Scientist: The target is phosphoribosyl-ATP pyrophosphatase from Gammaproteobacteria: MQDTSSQSSSSQPSSSQPTSAEQSILDALAEVLRQRRHAAPEDSYVAALHHKGLNKILEKVGEEATETLLAAKDAEHGTETQRHALVAETADLWFHSLVMLSHLNMDHQPVLDELARRFGISGHVEKSARSQ

The starting nanobody, numbered sequentially, is: QVQLVETGGGSVQAGDSLTLSCAASERLSLLSVLGWYRQVPGKEREPVAALSYYSGSTNYADSVEGRFTISRDNAKNTMYLRMSSLKPEDTAVYYCAAKSLDSYSSDFQYWGQGTQVTVSS

Here is the predicted structure of the unmutated complex.
């Protein structure tokens, strides 16, 4: 009941209204990443990664994981700039992990399903994670 | 590969309002940033307005702040630039632009063909 205006689907979005939760950014990103699997390598960074192959994608995941660890150490007692850098590196890590999954014909949803399973949020809370 | 098409340009008098539209060939939710630029002949293209899709944050050039409003209609895959209190110096070709959600570049990847706006004294 915290979000009393949860019904943003009135098909009359305000011009200044923030993005509703109609499509989460993870869902949208997964869709774009699916499109990039077959795009020409010169047309996008992600298409180039797919063309180079899984090993290159895994190198990027490892690189971003290391950068995230370093940024976290900097941010522990750091400035707001260093905390923003940690967010950026974490976003890069998540991004390339999603590219890895996409290369293997998956998206974020099985990962969310697995997390939900571990925490007892099985089936009766998540939408199609179990049955679809 | 997203196509952007501007409409709504034209000639108006100083003080008038005008709304530009930009129809996209993809759902706007697949784009991270929506923007408007303008170009006066003989000058470089300059940013006018930008909207970060998921955060909803907007940014405006100083010369148009308070007079122009960027917005979108997700159902129509269309972004808008509402221009009020127009001045002769607002005369330019206006371009809509967008960044892909998976872009790692600071540059916009998609551009419209431009629409002329002319403001007479």
């Amino acid at each position: 009941m915290q979000d009393t205006s949860s019904q943003s689907s009135s098909s009359q979005p305000s011009s200044s209204q923030p993005t509703s939760a109609e499509q989460s950014i993870l869902d949208a990103l997964a869709e774009v990443l699916r499109q990039r699997r077959h795009a020409a390598p010169e047309d996008s960074y992600v298409a180039a990664l797919h063309h180079k192959g899984l090993n290159k994608i895994l190198e990027k995941v490892g690189e971003e994981a290391t950068e995230t660890l370093l940024a976290a150490k900097d941010a522990e007692h750091g400035t707001e700039t260093q905390r923003h850098a940690l967010v950026a590196e974490t976003a890069d890590l998540w991004f390339h992990s999603l590219v890895m999954l996409s290369h293997l014909n998956m998206d974020h949803q099985p990962v969310l399903d697995e997390l939900a399973r571990r925490f007892g949020i099985s089936g009766h809370v998540e939408k199609s994670a179990r049955s679809q | 590969q997203v196509q952007l098409v501007e409409t709504g340009g034209g000639s108006v008098q100083a003080g008038d309002s005008l709304t530009l539209s930009c129809a996209a060939s993809e759902r706007l939710s697949l784009l991270s940033v929506l923007g408007w630029y303008r170009q006066v002949p003989g000058k470089e293209r300059e940013p006018v307005a930008a909207l970060s899709y998921y955060s909803g944050s907007t940014n405006y050039a100083d010369s148009v702040e308070g007079r122009f409003t960027i917005s979108r209609d997700n159902a129509k895959n269309t972004m808008y630039l509402r221009m009020s209190s127009l001045k002769p110096e607002d005369t330019a070709v206006y371009y809509c632009a967008a960044k892909s959600l998976d872009s790692y570049s600071s540059d916009f990847q998609y551009w419209g063909q431009g629409t002329q706006v002319t403001v007479s004294s």

Colleague: All structures and binding outcomes here are computed, not measured.

Scientist: The first design is S100D, in CDR3, where Ser100 hydrogen-bonds to the target's Arg36. What happens?

Colleague: The modelled interaction gets much weaker, and no reliable pose emerges. An acid beside arginine looks attractive, but the binder's Asp102 already pairs with Arg36, so a second negative charge may be unwelcome.

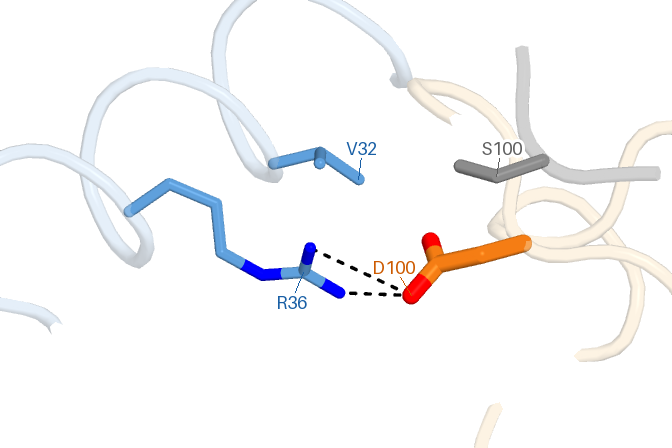
S100D near target Val32 and Arg36, with the old side chain gray, the new one orange and target residues blue. Each close-up shows one of several predicted models, with close polar atoms joined by dashes; the text follows the consensus of the predictions, so the two can differ.

Scientist: What about S29P, L30F, S100T and Y104F? Ser29 hydrogen-bonds to target Gln23, and Leu30 rests on target Ala28, Glu31 and Val32. Tyr104 lies against target Tyr45, Phe95 and His96 and hydrogen-bonds to Asp92.

Colleague: Together they are predicted to weaken binding greatly, leaving the pose uncertain. Proline cannot make serine's side-chain hydrogen bond, but no one swap can be blamed.

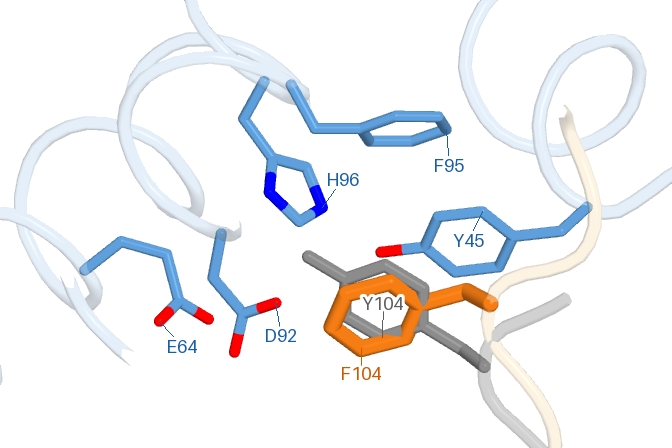
Y104F with target Tyr45, Asp92, Phe95 and His96.

Scientist: Next, S100N joins Y53R, Y54M and S55R in CDR2. Of those CDR2 residues, only Tyr54 has a steady contact, with target Ile25.

Colleague: The modelled interface deteriorates sharply, with no dependable placement. Losing the ring on that hydrophobic target residue could matter, as could adding two positive charges.

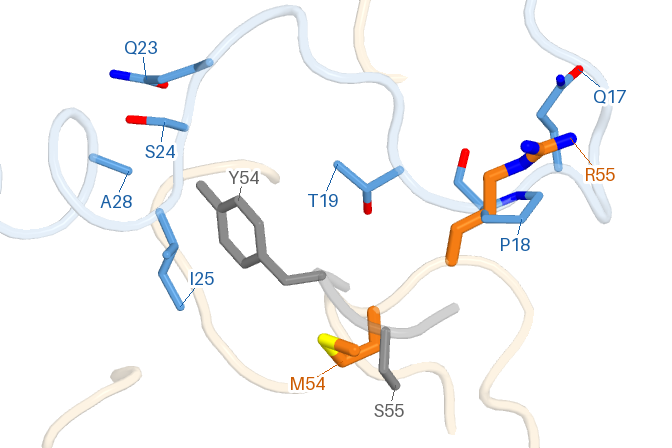
Y54M and S55R with target Gln23, Ser24, Ile25 and Ala28.

Scientist: And E26P, L30G, Y54T and D102E? Glu26 grazes target Gln35. Asp102, besides its salt bridge, nestles against target Val32, Val46 and Phe95.

Colleague: The modelled interaction gets far weaker, and the pose is unresolved. Glycine and threonine offer less packing surface, and glutamate may be too long for the site, though these effects are entangled.

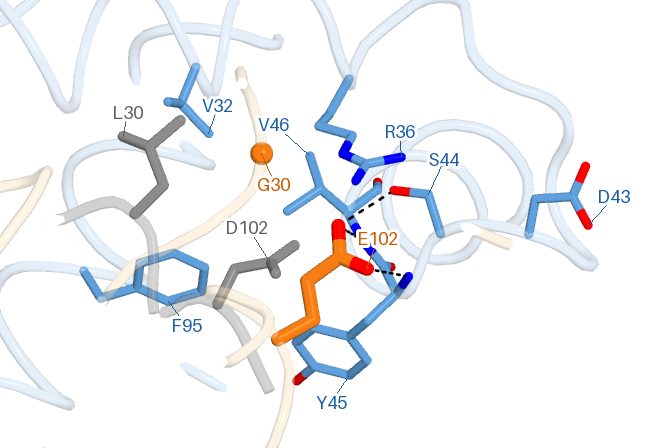
D102E and L30G with target Val32, Arg36, Val46 and Phe95.

Scientist: How does R27W fare alone? Arg27, in CDR1, hydrogen-bonds to target Gln23 and forms a salt bridge with target Glu31.

Colleague: It is predicted to weaken binding. The nanobody shifts, and Trp27 finds no lasting contact. This exposed spot probably suits a flexible, charged side chain better than a bulky ring.

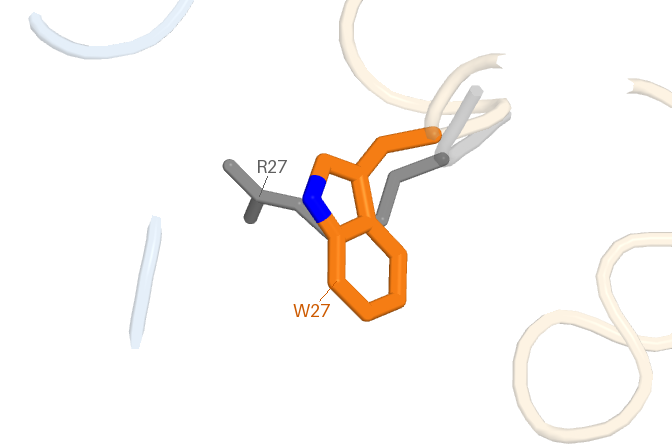
R27W, with no target residue close enough to draw.

Scientist: Suppose we combine E26D, R27L, L30P and Y54L, at positions touching target Gln35, Glu31, Val32 and Ile25, respectively.

Colleague: The modelled interface deteriorates badly and has no trustworthy pose. Leucine cannot keep the salt bridge, and proline may distort CDR1, but neither is tested alone.

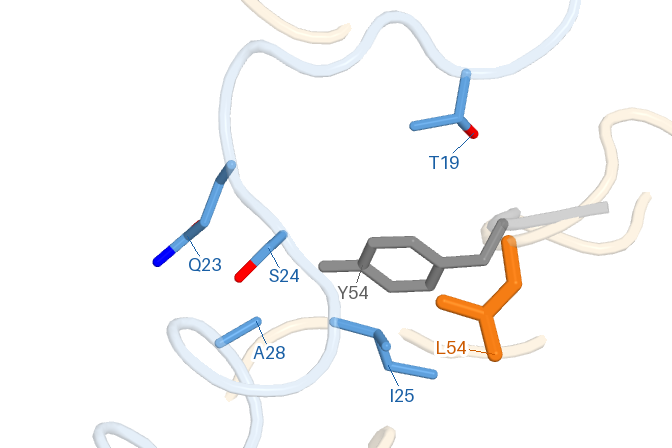
Y54L with target Gln23, Ser24, Ile25 and Ala28.

Scientist: What does L30F do by itself, where leucine sits on target Ala28, Glu31 and Val32?

Colleague: The modelled interaction gets weaker. Phe30 touches the same residues, but the pose moves and the binder's Arg27 loses its hydrogen bond to target Gln23. The larger ring seems to displace the loop without gaining new partners.

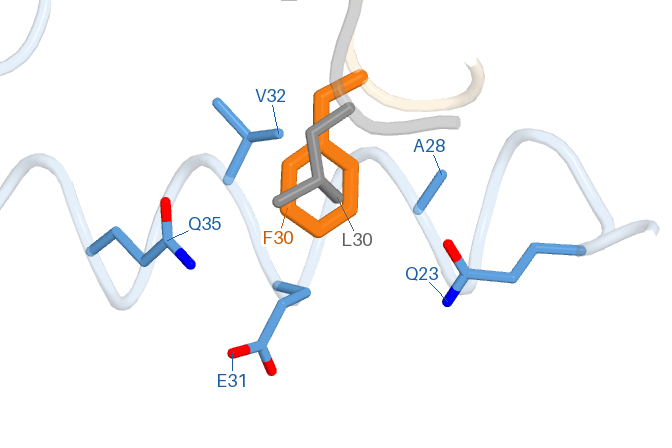
L30F with target Ala28, Glu31 and Val32.

Scientist: And S55A? Ser55 has no regular partner on the target.

Colleague: Predicted binding is essentially unchanged, so the baseline stays. Ala55 makes no steady contact either, which suggests the hydroxyl is dispensable.

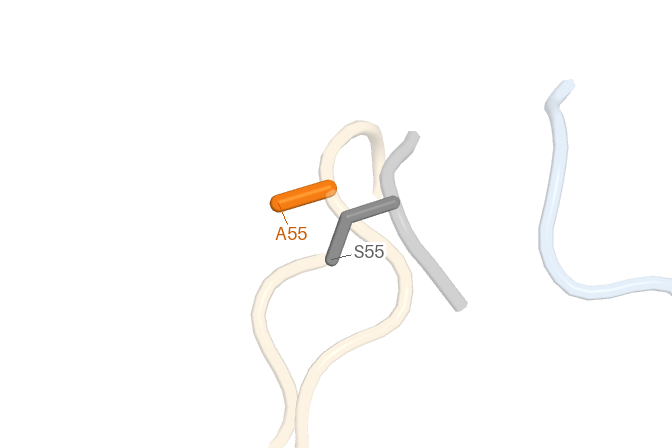
S55A, with no target residue near enough to show.

Scientist: Now D102Q, replacing the aspartate that pairs with target Arg36 beside Val32, Val46 and Phe95.

Colleague: That swap alone is predicted to weaken binding severely, and the pose becomes unreliable. Glutamine is neutral and longer, so the likely cost is the salt bridge, the close fit, or both.

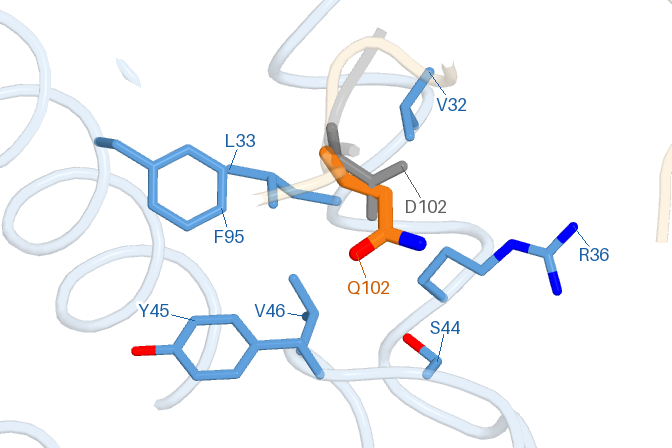
D102Q with target Val32, Arg36, Val46 and Phe95.

Scientist: What if the uncontacted Ser55 becomes an acid, with S55D?

Colleague: The modelled interface deteriorates, with no convincing pose. The contacts don't explain it. Since alanine is tolerated, the added charge is a plausible cause.

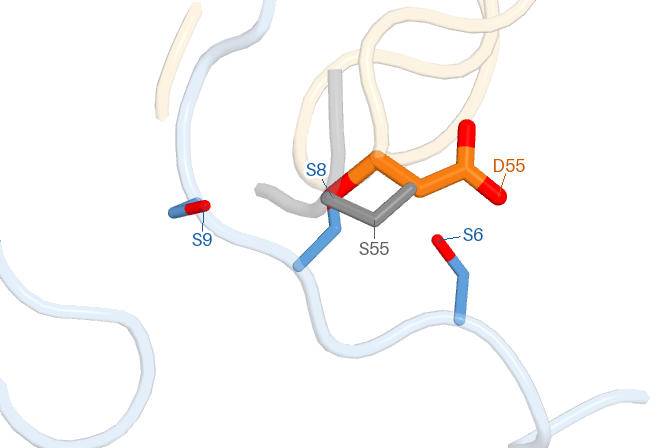
S55D with target Ser6, Ser8 and Ser9.

Scientist: Take L28F, L30F, S103N and Y104H. Leu28 and Ser103 lack steady contacts, while Leu30 meets target Val32 and Tyr104 meets target Tyr45 and Phe95.

Colleague: The modelled interaction gets weaker, and the placement is uncertain. L30F is unfavorable alone, so it may contribute here.

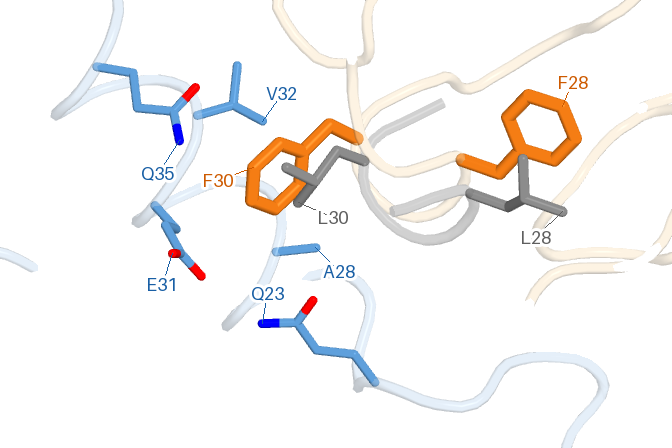
L30F and L28F with target Ala28, Glu31, Val32 and Gln35.

Scientist: How about R27L, Y54R, D102G and Y104I? The old residues reach target Glu31, Ile25, Arg36 and Tyr45, respectively.

Colleague: They are predicted to weaken binding drastically, with no settled pose. Both salt bridges and both contacting rings go at once, probably leaving too little to anchor the nanobody.

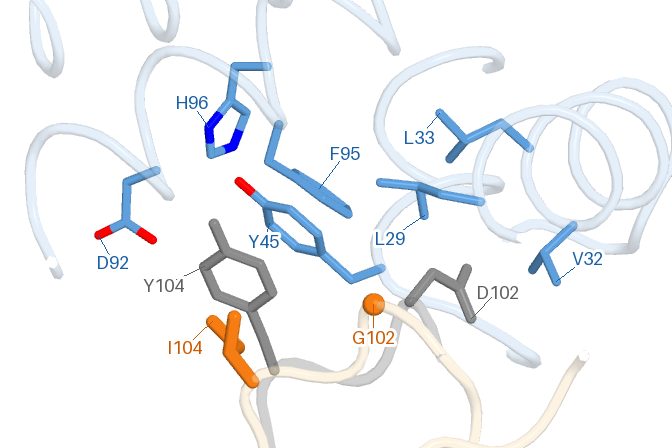
D102G and Y104I with target Val32, Tyr45, Phe95 and His96.

Scientist: Then E26Q, Y54W, S100W and Y104F? Glu26 skims target Gln35, Tyr54 touches target Ile25, and Ser100 and Tyr104 hydrogen-bond to target Arg36 and Asp92.

Colleague: The modelled interface improves, and this becomes the baseline. In a shifted pose, Gln26 hydrogen-bonds to target Gln35, and Trp54 spreads over target Glu22, Ser24, Ile25 and Ala28. Trp100 lies on target Val32 and Arg36, while Phe104 keeps target Tyr45 and Phe95 but gives up Asp92 and His96.

The binder's Ser29 switches from target Gln23 to Glu22, and its Arg27 loses both earlier partners. Broad tryptophan rings covering the helix surface may outweigh those losses, though no swap earns the credit alone.

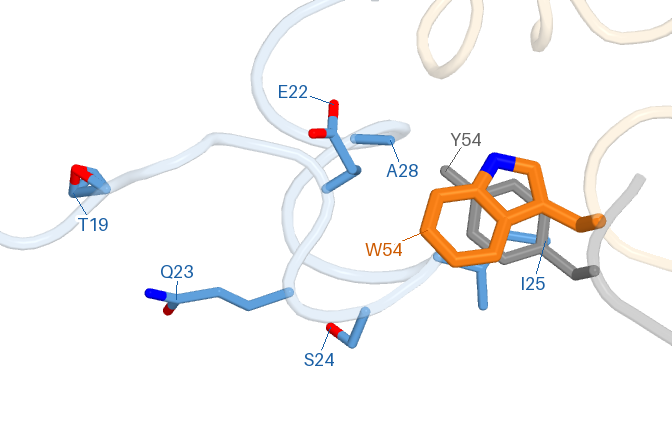
Y54W with target Glu22, Ser24, Ile25 and Ala28.

Scientist: From there, what about S29L, W54Y, F104H and Q109V? The first three have the contacts you just described, and Gln109, in CDR3, brushes target Arg36 and Asp43.

Colleague: The modelled interaction gets much weaker, without a credible pose. Leucine cannot replace serine's hydrogen bond, tyrosine is smaller than tryptophan, and histidine is more polar than phenylalanine. Any of these might contribute.

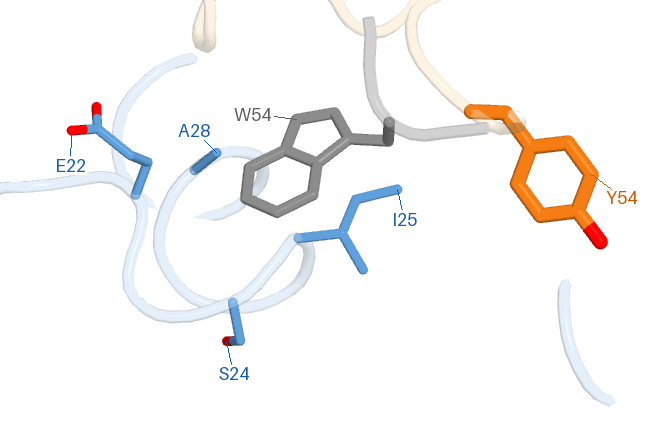
W54Y with target Glu22, Ser24, Ile25 and Ala28.

Scientist: And Q109T alone, at that light contact with target Arg36 and Asp43?

Colleague: It is predicted to strengthen binding and joins the baseline. Thr109 has no steady contact itself, but the pose shifts. The binder's Asp107 now meets target Ser44 and hydrogen-bonds to the backbone of target Tyr45, and its Phe108 forms a backbone-to-backbone hydrogen bond with target Asp43.

Meanwhile, Gln26 loses its bond to target Gln35, Leu101 leaves target Ile25, and Asp102 packs less against target Arg36 while keeping the salt bridge. The shorter side chain may let CDR3 settle closer to the target.

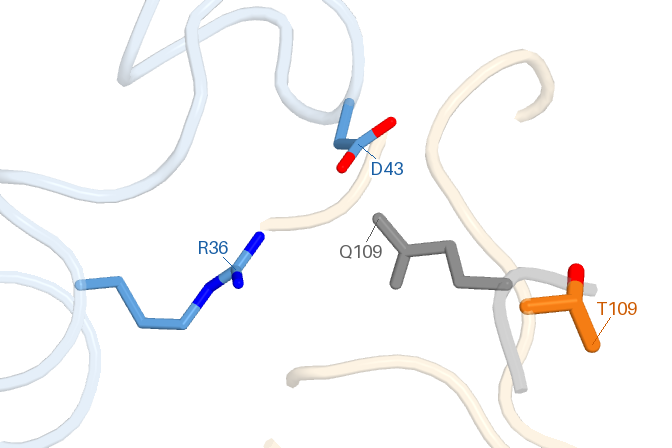
Q109T with target Arg36 and Asp43.

Scientist: Next come Q26N, L30K, F104V and D107Y. Gln26 only grazes target Gln35, and Leu30 covers target Glu22, Ala28, Glu31 and Val32. Phe104 and Asp107 both contact target Tyr45.

Colleague: The modelled interface deteriorates steeply, and no clear pose remains. Lysine might suit the glutamates, but it also brings charge to a partly hydrophobic patch. The lost Phe104 ring or Asp107 hydrogen bond could matter just as much.

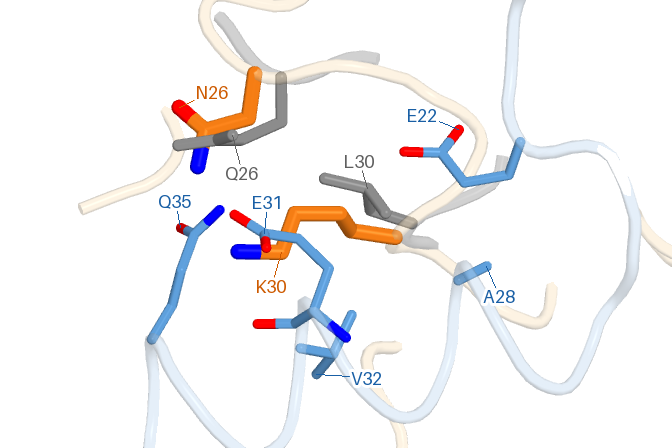
L30K and Q26N with target Glu22, Glu31, Val32 and Gln35.

Scientist: What of R27Y, S29I, D107R and F108V? Arg27 now forms a salt bridge with target Glu22, which Ser29 also bonds to. Asp107 and Phe108 hold the target from Asp43 to Tyr45.

Colleague: Binding is predicted to weaken greatly, with the pose in doubt. Both polar partners of Glu22 disappear and position 107 reverses its charge, so two contact regions probably suffer together.

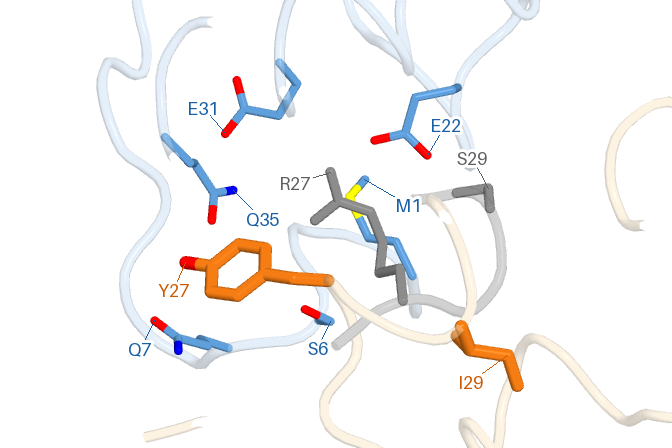
R27Y and S29I with target Glu22, Glu31 and Gln35.

Scientist: And R27P, Y53K, D102V and F104D? Arg27 pairs with target Glu22, and Tyr53 has no steady contact. Asp102 pairs with target Arg36, and Phe104 lies on target Tyr45 and Phe95.

Colleague: The modelled interaction gets far weaker, with no dependable pose. Removing two salt bridges and placing an acid against aromatic rings are all plausible causes.

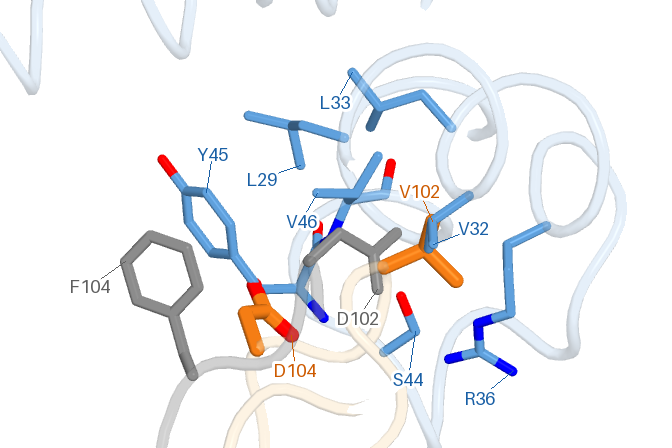
D102V and F104D with target Val32, Leu33, Arg36 and Tyr45.

Scientist: Which design is best overall?

Colleague: The one carrying E26Q, Y54W, S100W, Y104F and Q109T. Its modelled interaction is much stronger than at the start, and its interface is predicted with confidence.

Its sequence is: QVQLVETGGGSVQAGDSLTLSCAASQRLSLLSVLGWYRQVPGKEREPVAALSYWSGSTNYADSVEGRFTISRDNAKNTMYLRMSSLKPEDTAVYYCAAKWLDSFSSDFTYWGQGTQVTVSS

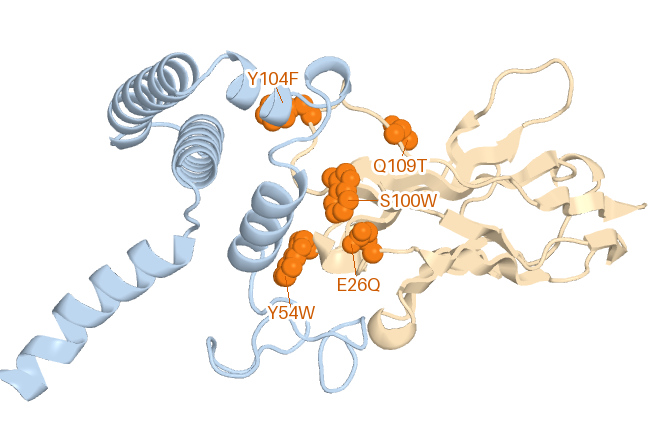
The final complex, with the target pale blue, the binder pale orange and changed side chains as orange spheres.

Scientist: So what does this target want from a binder?

Colleague: The predictions favor hydrophobic cover for the target helix from Ile25 to Val32, supplied by the binder's Leu30, Trp54, Trp100 and Leu101, with Phe104 against target Tyr45 and Phe95. The tryptophans and Phe104 arrive together, so their separate worth is unknown.

They also favor well-placed polar partners: a short acid at binder position 102 for target Arg36, Arg27 and Ser29 for target Glu22, and Asp107 and the Phe108 backbone for the target stretch from Asp43 to Tyr45. At binder position 109, threonine is preferred to glutamine, apparently for what it lets its neighbors do.

The single swaps argue against tryptophan at binder position 27, phenylalanine at 30, aspartate at 55 or 100, and glutamine at 102.